# An antibody Fv against a Pseudomonadota transcriptional regulator

The target, a transcriptional regulator from Pseudomonadota (possibly one domain): MSLNNVYQKAEETAAYLTVLANAKRIEIVCLLEDSEFSVGALADKVHLSQSALSQHLAKLRSQGLVATRRDGQTIYYRLACPLATRLLTMMQDDEQQLTH

The starting Fv: VH: QVQLQQSDAELVKPGASVKISCKASGYTFDNPEIHWVKQKPEQGLEWIGYIGIDIGNTKYNEKFKGKATLTADKSSSTAYMQLNSLTSEDSAVYFCKMGRRGYWGQGTTLTVSS VL: DIVMTQSQKFMSTSLGNRVSVTCKASQNVNGWVAWFQQKPGQSPKTLIYSLSIRHSGVPDRFTGSGSGTDFTLTINNVQSEDLAEYFCQQSYSFPWTFGGGTKLEIK

This is the structural model for those sequences.
Amino acid sequence: MSLNNVYQKAEETAAYLTVLANAKRIEIVCLLEDSEFSVGALADKVHLSQSALSQHLAKLRSQGLVATRRDGQTIYYRLACPLATRLLTMMQDDEQQLTH
Amino acid sequence: QVQLQQSDAELVKPGASVKISCKASGYTFDNPEIHWVKQKPEQGLEWIGYIGIDIGNTKYNEKFKGKATLTADKSSSTAYMQLNSLTSEDSAVYFCKMGRRGYWGQGTTLTVSS
Amino acid sequence: DIVMTQSQKFMSTSLGNRVSVTCKASQNVNGWVAWFQQKPGQSPKTLIYSLSIRHSGVPDRFTGSGSGTDFTLTINNVQSEDLAEYFCQQSYSFPWTFGGGTKLEIK
């Protein structure tokens, strides 16, 4: 791996973390961890308009955090990258250890 | 604390249908996915499909379309799998499993015999 | 369909040893790999999900690792209760698919 690849990896990591640095996007990722949802169902769960949710989903898609699956006329969103699950699990474990 | 309790073993004749249940409890998240898995004796595991309990969204393995029908009852947190037109090839243990995290039910043995 | 291949059907080891169960995917599964333990006459139990996360109650001597298409379940300090069959599974693409299993024997 060249030195340029190391720097590019840091920039990619920062962009990834920036997309996760939002309470609604974290809530969306948590919901998608255990199930897939249509845009309408997901909007209801996170208390957003479908327009506002679609903007968040576009940001998540841009970093490969979510992907879509078509079933007839319905598009479902699923979690696409397990790294988000591992990061959130790690932060919960570290917080519990610090409070004990 | 998540528990999946499946219905009892079934002995049925060829050509019949059977409905196997999977009651979920102890979970705290919305629309848990209940996945169904087939295991024949001394064979591997085959994924049949899933259903989300609250919304009823499904996905089937194409191999099992027409054989299996997945339904759910949100009020009782129970998923169901109906298997149709049974043959000896359908004799297996059927497991339900919750999502990617993989909480497993105890299994339901289906024997198709004349 | 994504094929999950466990090339070793049987493995034998001694108490206290380290053993590695391997699994190869026919294409990239983006780390969506789980490992299950099944003892004779029992349902599978989840050991590892999402590549490397231990399921609740699983001893830390079980670890999952890998990347791309090559995945490993490592069992350190093998105990007598580890006598079981081990399956990998991908949850990246439908249909979800399982490896053929690896039976671990303890001498």

Antibody residues are marked HC (heavy chain) or LC (light chain) and numbered sequentially along each chain; unmarked residues are the target's. At the outset, the HC covered the acidic Asp34–Phe37 loop and reached strands bearing Arg69 and Arg78. The LC lay against Leu79–Pro82 and helical Thr85 and Arg86. Binding was never measured: every structure and effect here came from a prediction model.

## Around the acidic loop

The first mutant was HC Tyr50Phe, in CDR-H2, where the tyrosine had hydrogen-bonded to Glu36. Predicted binding was greatly enhanced, making this the baseline. The phenylalanine packed against Glu36, and the HC Thr58 backbone gained a hydrogen bond to Arg69. Shedding the hydroxyl probably let the ring seat better.

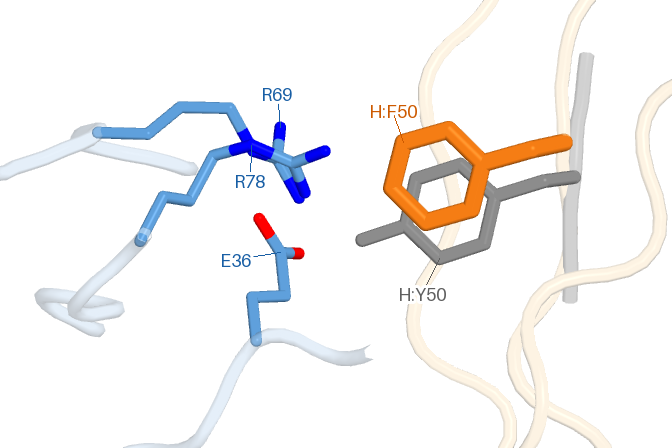
HC Tyr50Phe beside Glu36, Arg69 and Arg78, with the old side chain gray, the new orange and target residues blue. Each close-up shows one of several predicted models, with close polar atoms joined by dashes; the text counts only contacts that most of the models share.

In HC Phe29Lys/LC Ser52Asn, the phenylalanine had rested on Asp34 and the serine had grazed Arg86. Binding was expected to increase, and both mutations were kept. The lysine formed a salt bridge with target Glu33 and a hydrogen bond to the Cys30 backbone, while the asparagine hydrogen-bonded to Arg86. Both suited their charged neighbours, though their contributions were not separated.

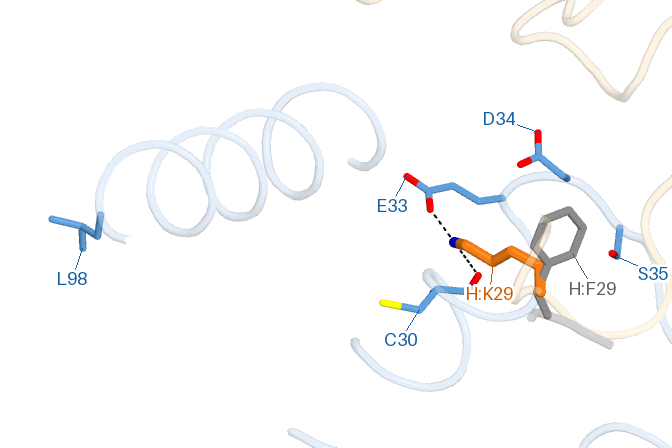
HC Phe29Lys with target Cys30, Glu33 and Asp34.

HC Glu33Ala removed a CDR-H1 carboxylate that lay against Asp34 and Ser35, near Glu36, and paired with Arg78. The modelled complex bound far less tightly than the baseline. Alanine scarcely reached the loop, and LC Phe94 left Arg78. The glutamate's reach and charge apparently outweighed any repulsion from Glu36.

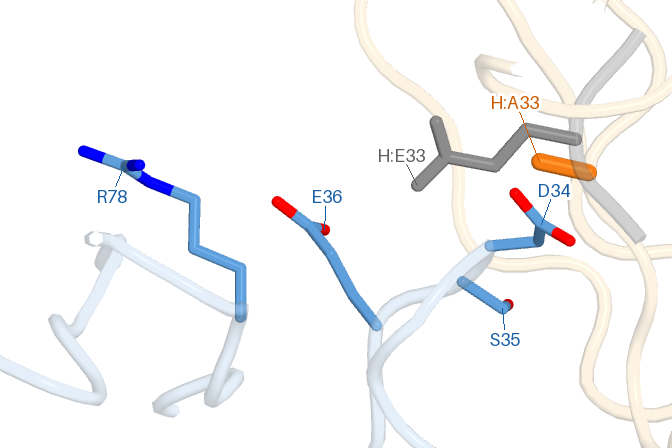
HC Glu33Ala with Asp34, Ser35, Glu36 and Arg78.

HC Gly99Ser added a side chain where CDR-H3 had only brushed Asp34. The predicted effect was neutral, and it was not kept. Serine hydrogen-bonded to Asp34, perhaps merely repaying the cost of displacing water.

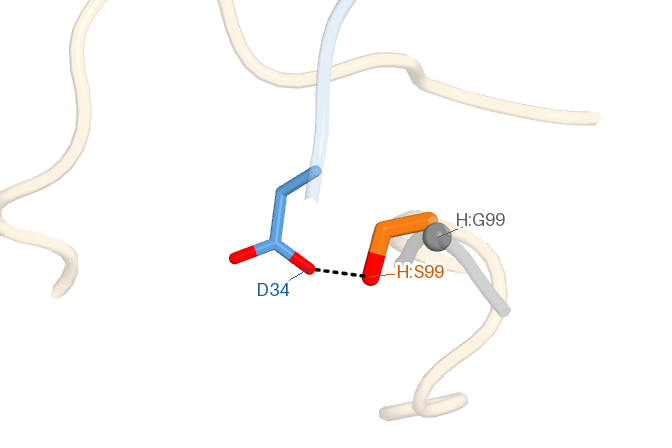
HC Gly99Ser beside Asp34.

HC Glu33Asp/HC Gly99Glu/LC Gly31Pro/LC Asn52Ala altered the partners of Arg78 and Arg86, plus glycines skimming Asp34 and Pro82. Predicted binding was sharply diminished. The model could not place this mutant reliably, so contacts offered no explanation, although an added carboxylate near Asp34 was one suspect.

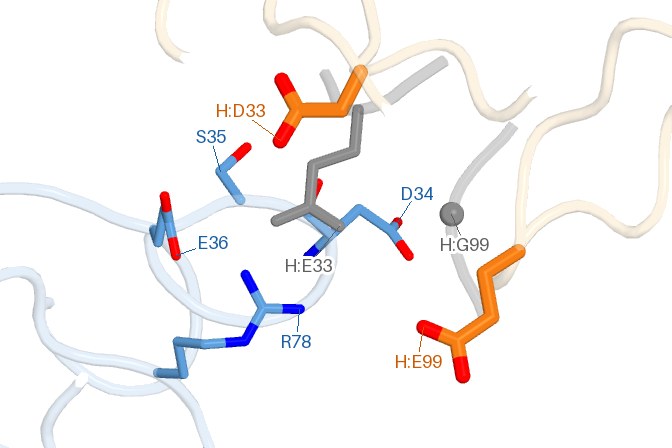
HC Glu33Asp and HC Gly99Glu, laid onto the baseline pose, with Asp34, Glu36 and Arg78.

## Phe37 and the light-chain contacts

Next came HC Ile55Leu/LC Tyr49Arg/LC Leu51Gly/LC Ser93Asp. The isoleucine had packed on Phe37 and the framework tyrosine had grazed Thr85 and Thr89; the others made no lasting contact. Binding was expected to rise, and all four entered the baseline. HC Leu55 reached Ala41 as well as Phe37, while the new LC residues made glancing contact at most. CDR-H1 traded some contacts, gaining hydrogen bonds from HC Tyr27 to Asp34 and HC Asn31 to the Glu36 backbone. Better hydrophobic fit was plausible, but no mutation was isolated.

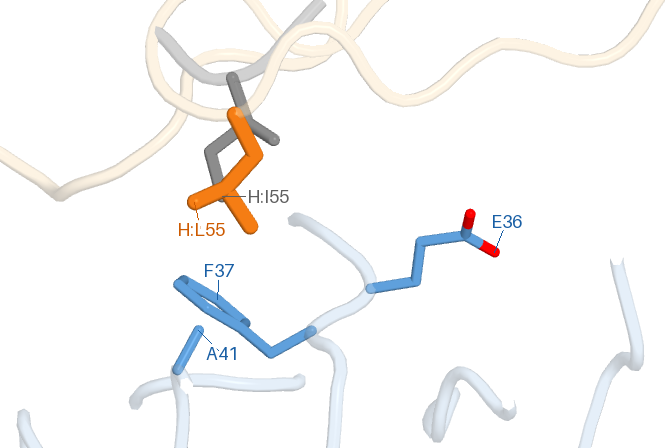
HC Ile55Leu with Glu36, Phe37 and Ala41.

HC Gly26Met/HC Lys29Val/LC Ser50Trp/LC Ile53Leu replaced a glycine near Thr99, the lysine now bridging target Glu33 and Asp34, a serine backbone-bonded to Arg86, and an isoleucine against Thr85 and Arg86. The computed complex bound less tightly. Tryptophan kept the backbone bond and packed on Thr85, but methionine and leucine found no stable partner. Valine rested on Asp34 without the salt bridges, a likely part of the cost.

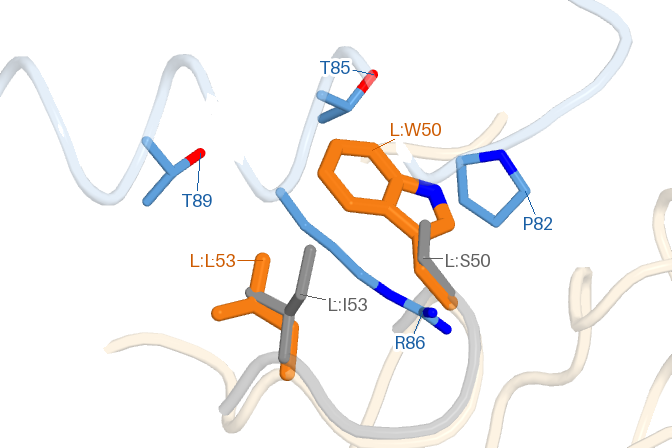
LC Ser50Trp and LC Ile53Leu with Pro82, Thr85 and Arg86.

LC Gly31Gln/LC Ser50Trp enlarged that same serine and a glycine lightly touching Pro82 and Arg86. The predicted effect was strongly negative. Glutamine packed on Pro82, but hydrogen bonds from LC position 50 to Arg86 and LC Asn30 to the Ala80 backbone vanished. The combined bulk may have pushed the LC away.

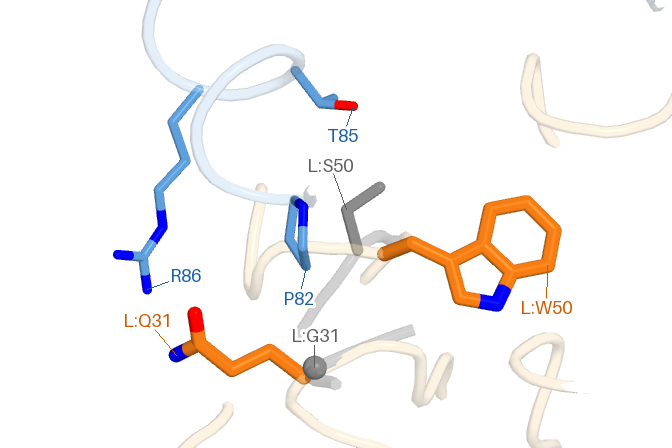
LC Ser50Trp and LC Gly31Gln with Pro82, Thr85 and Arg86.

LC Gly51Leu/LC Phe94Tyr changed a glycine at the fringe of Arg86 and a ring lying against Arg69 and Arg78. Predicted binding was preserved, and the baseline stood. Leucine remained peripheral, and tyrosine packed only on Arg69. Arg78 lost its salt bridge to HC Glu33 but gained a hydrogen bond from the LC Tyr92 backbone, which may have compensated.

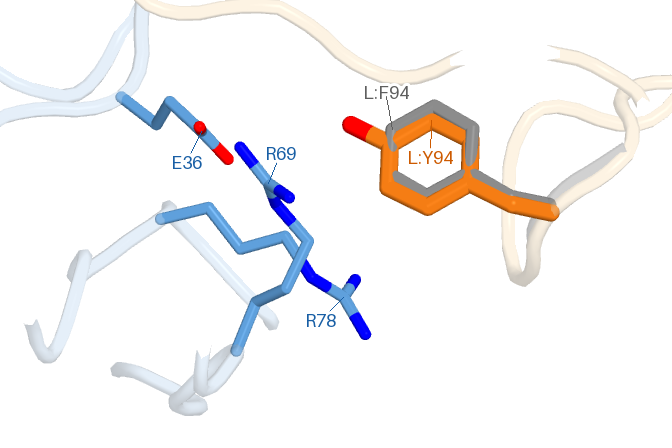
LC Phe94Tyr with Glu36, Arg69 and Arg78.

## The heavy-chain loops

HC Tyr27Arg/HC Phe50Arg/HC Leu55Tyr/HC Arg101Gly replaced, respectively, the partners of Asp34, Glu36, the Phe37–Ala41 patch, and target Glu33 and Asp34. Binding was expected to fall steeply. HC Tyr55 kept the packing, but positions 27 and 101 disengaged. HC Arg50 paired with Glu36 while approaching the like-charged Arg69. That repulsion and the missing CDR-H3 salt bridges probably contributed.

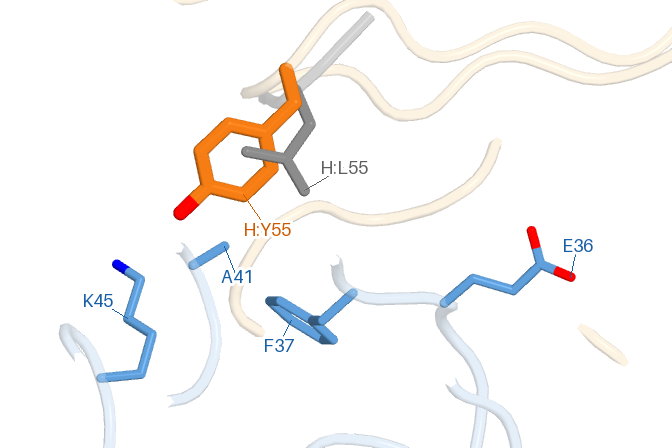
HC Leu55Tyr with Glu36, Phe37, Ala41 and Lys45.

HC Tyr27Gln removed the ring that lay on Asp34 and hydrogen-bonded to it. The modelled complex bound about as tightly as the baseline, which was retained. Glutamine made no persistent contact, and HC Arg101 lost its bridge to target Glu33, suggesting that both interactions were dispensable.

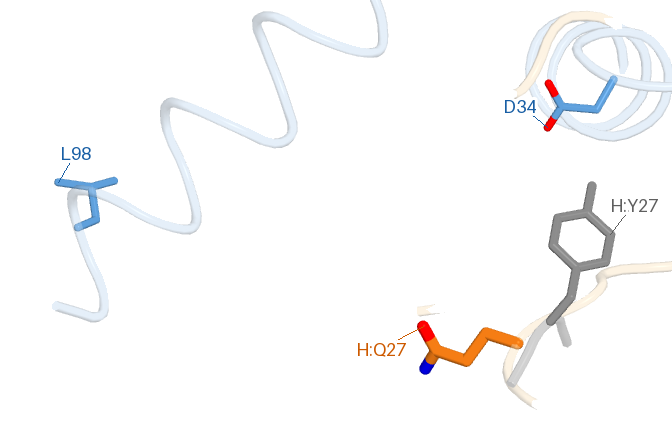
HC Tyr27Gln with Asp34 and Leu98.

In HC Asp30Ser/HC Phe50His, the aspartate had touched Phe37 and paired with Lys45, and the phenylalanine had packed on Glu36. The predicted effect was negative. Serine offered Lys45 only a hydrogen bond, and histidine hardly met Glu36. Weaker charge pairing, poorer packing or both could have been responsible.

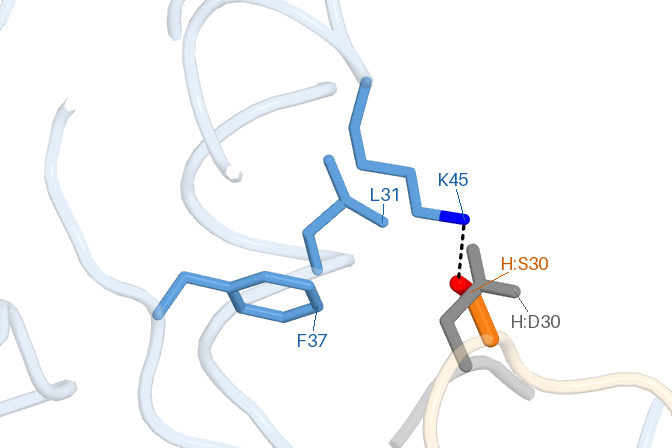
HC Asp30Ser with Leu31, Phe37 and Lys45.

HC Glu33Ala was then tried on the newer baseline, where the glutamate contacted Ser35, the Glu36 backbone and Arg78. Predicted binding was diminished, though less severely than before. Alanine touched Ser35 and made a backbone hydrogen bond with Asp34, but Arg78 again lost both its salt bridge and LC Phe94, this time too with no new partner.

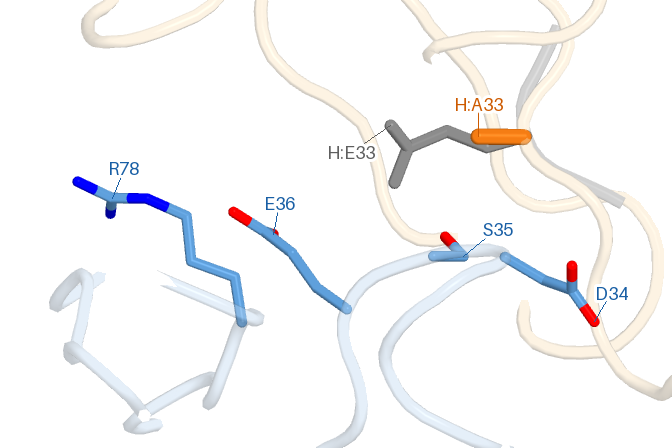
HC Glu33Ala in the newer baseline, with Asp34, Ser35, Glu36 and Arg78.

HC Lys59Arg exchanged a CDR-H2 lysine that lay against Arg69 despite their like charges. Binding was expected to decrease greatly. Arginine made the same local contacts, which left the size of the loss unexplained. CDR-H1 lost interactions with Asp34, Glu36 and Phe37, so the larger group may have shifted the whole HC.

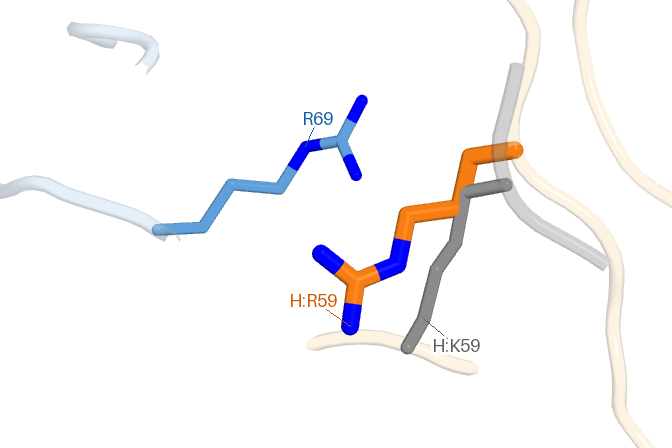
HC Lys59Arg beside Arg69.

## The edges of the site

HC Tyr27Pro/LC Asn30Phe/LC Ser50Asp/LC Phe94Tyr altered hydrogen-bond partners of Asp34, Ala80 and Arg86, and the ring against Arg69 and Arg78. The computed complex bound less tightly. Aspartate kept the backbone bond to Arg86, but proline disengaged, tyrosine left Arg78, and phenylalanine could not bond to Ala80. Since other changes at HC 27 and the same LC Phe94Tyr had been tolerated, the lost Ala80 bond was a reasonable, unproven suspect.

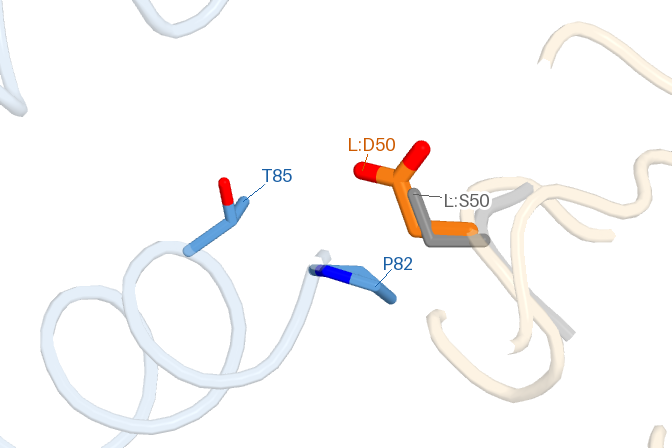
LC Ser50Asp with Pro82 and Thr85.

HC Thr28Trp replaced a threonine resting on Thr99, near the target's C-terminus. The predicted effect was neutral, and it was not adopted. Tryptophan found no lasting contact, suggesting that this edge contributed little.

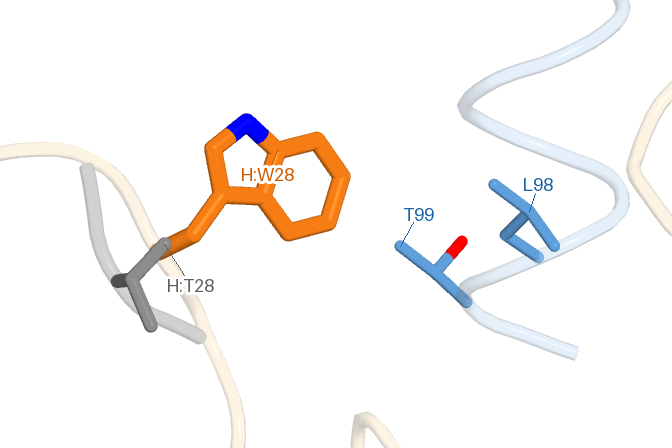
HC Thr28Trp with Leu98 and Thr99.

## What the target wants

The best design carried HC Phe29Lys/Tyr50Phe/Ile55Leu and LC Tyr49Arg/Leu51Gly/Ser52Asn/Ser93Asp. It was predicted to bind far better than the starting Fv, with a confidently modelled interface.

Its sequence: VH: QVQLQQSDAELVKPGASVKISCKASGYTKDNPEIHWVKQKPEQGLEWIGFIGIDLGNTKYNEKFKGKATLTADKSSSTAYMQLNSLTSEDSAVYFCKMGRRGYWGQGTTLTVSS VL: DIVMTQSQKFMSTSLGNRVSVTCKASQNVNGWVAWFQQKPGQSPKTLIRSGNIRHSGVPDRFTGSGSGTDFTLTINNVQSEDLAEYFCQQSYDFPWTFGGGTKLEIK

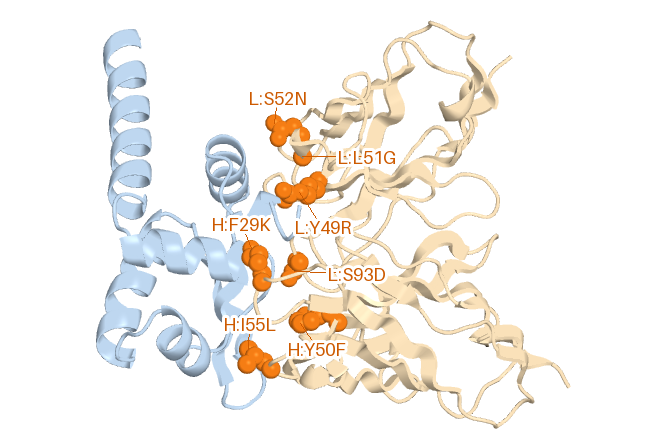
The final complex, with the target pale blue, the binder pale orange and side chains differing from the start as orange spheres.

The single mutants showed most clearly what the predictions favored: phenylalanine at HC 50 against Glu36, glutamate at HC 33 reaching Arg78, and lysine rather than arginine at HC 59. Combined mutants pointed, less certainly, to positive charges at HC 29 and 101 for target Glu33 and Asp34, aspartate at HC 30 for Lys45, and leucine at HC 55 for Phe37 and Ala41.

The favored LC held Ala80 through LC Asn30 and LC Trp32, the latter never varied, and met Arg86 with LC Ser50 and LC Asn52. The predictions argued against adding bulk at LC 31 and 50 together, trimming HC Glu33, or stripping charges from the contacts with the acidic patch. The changes tried singly at HC 27, 28 and 99 brought no predicted gain.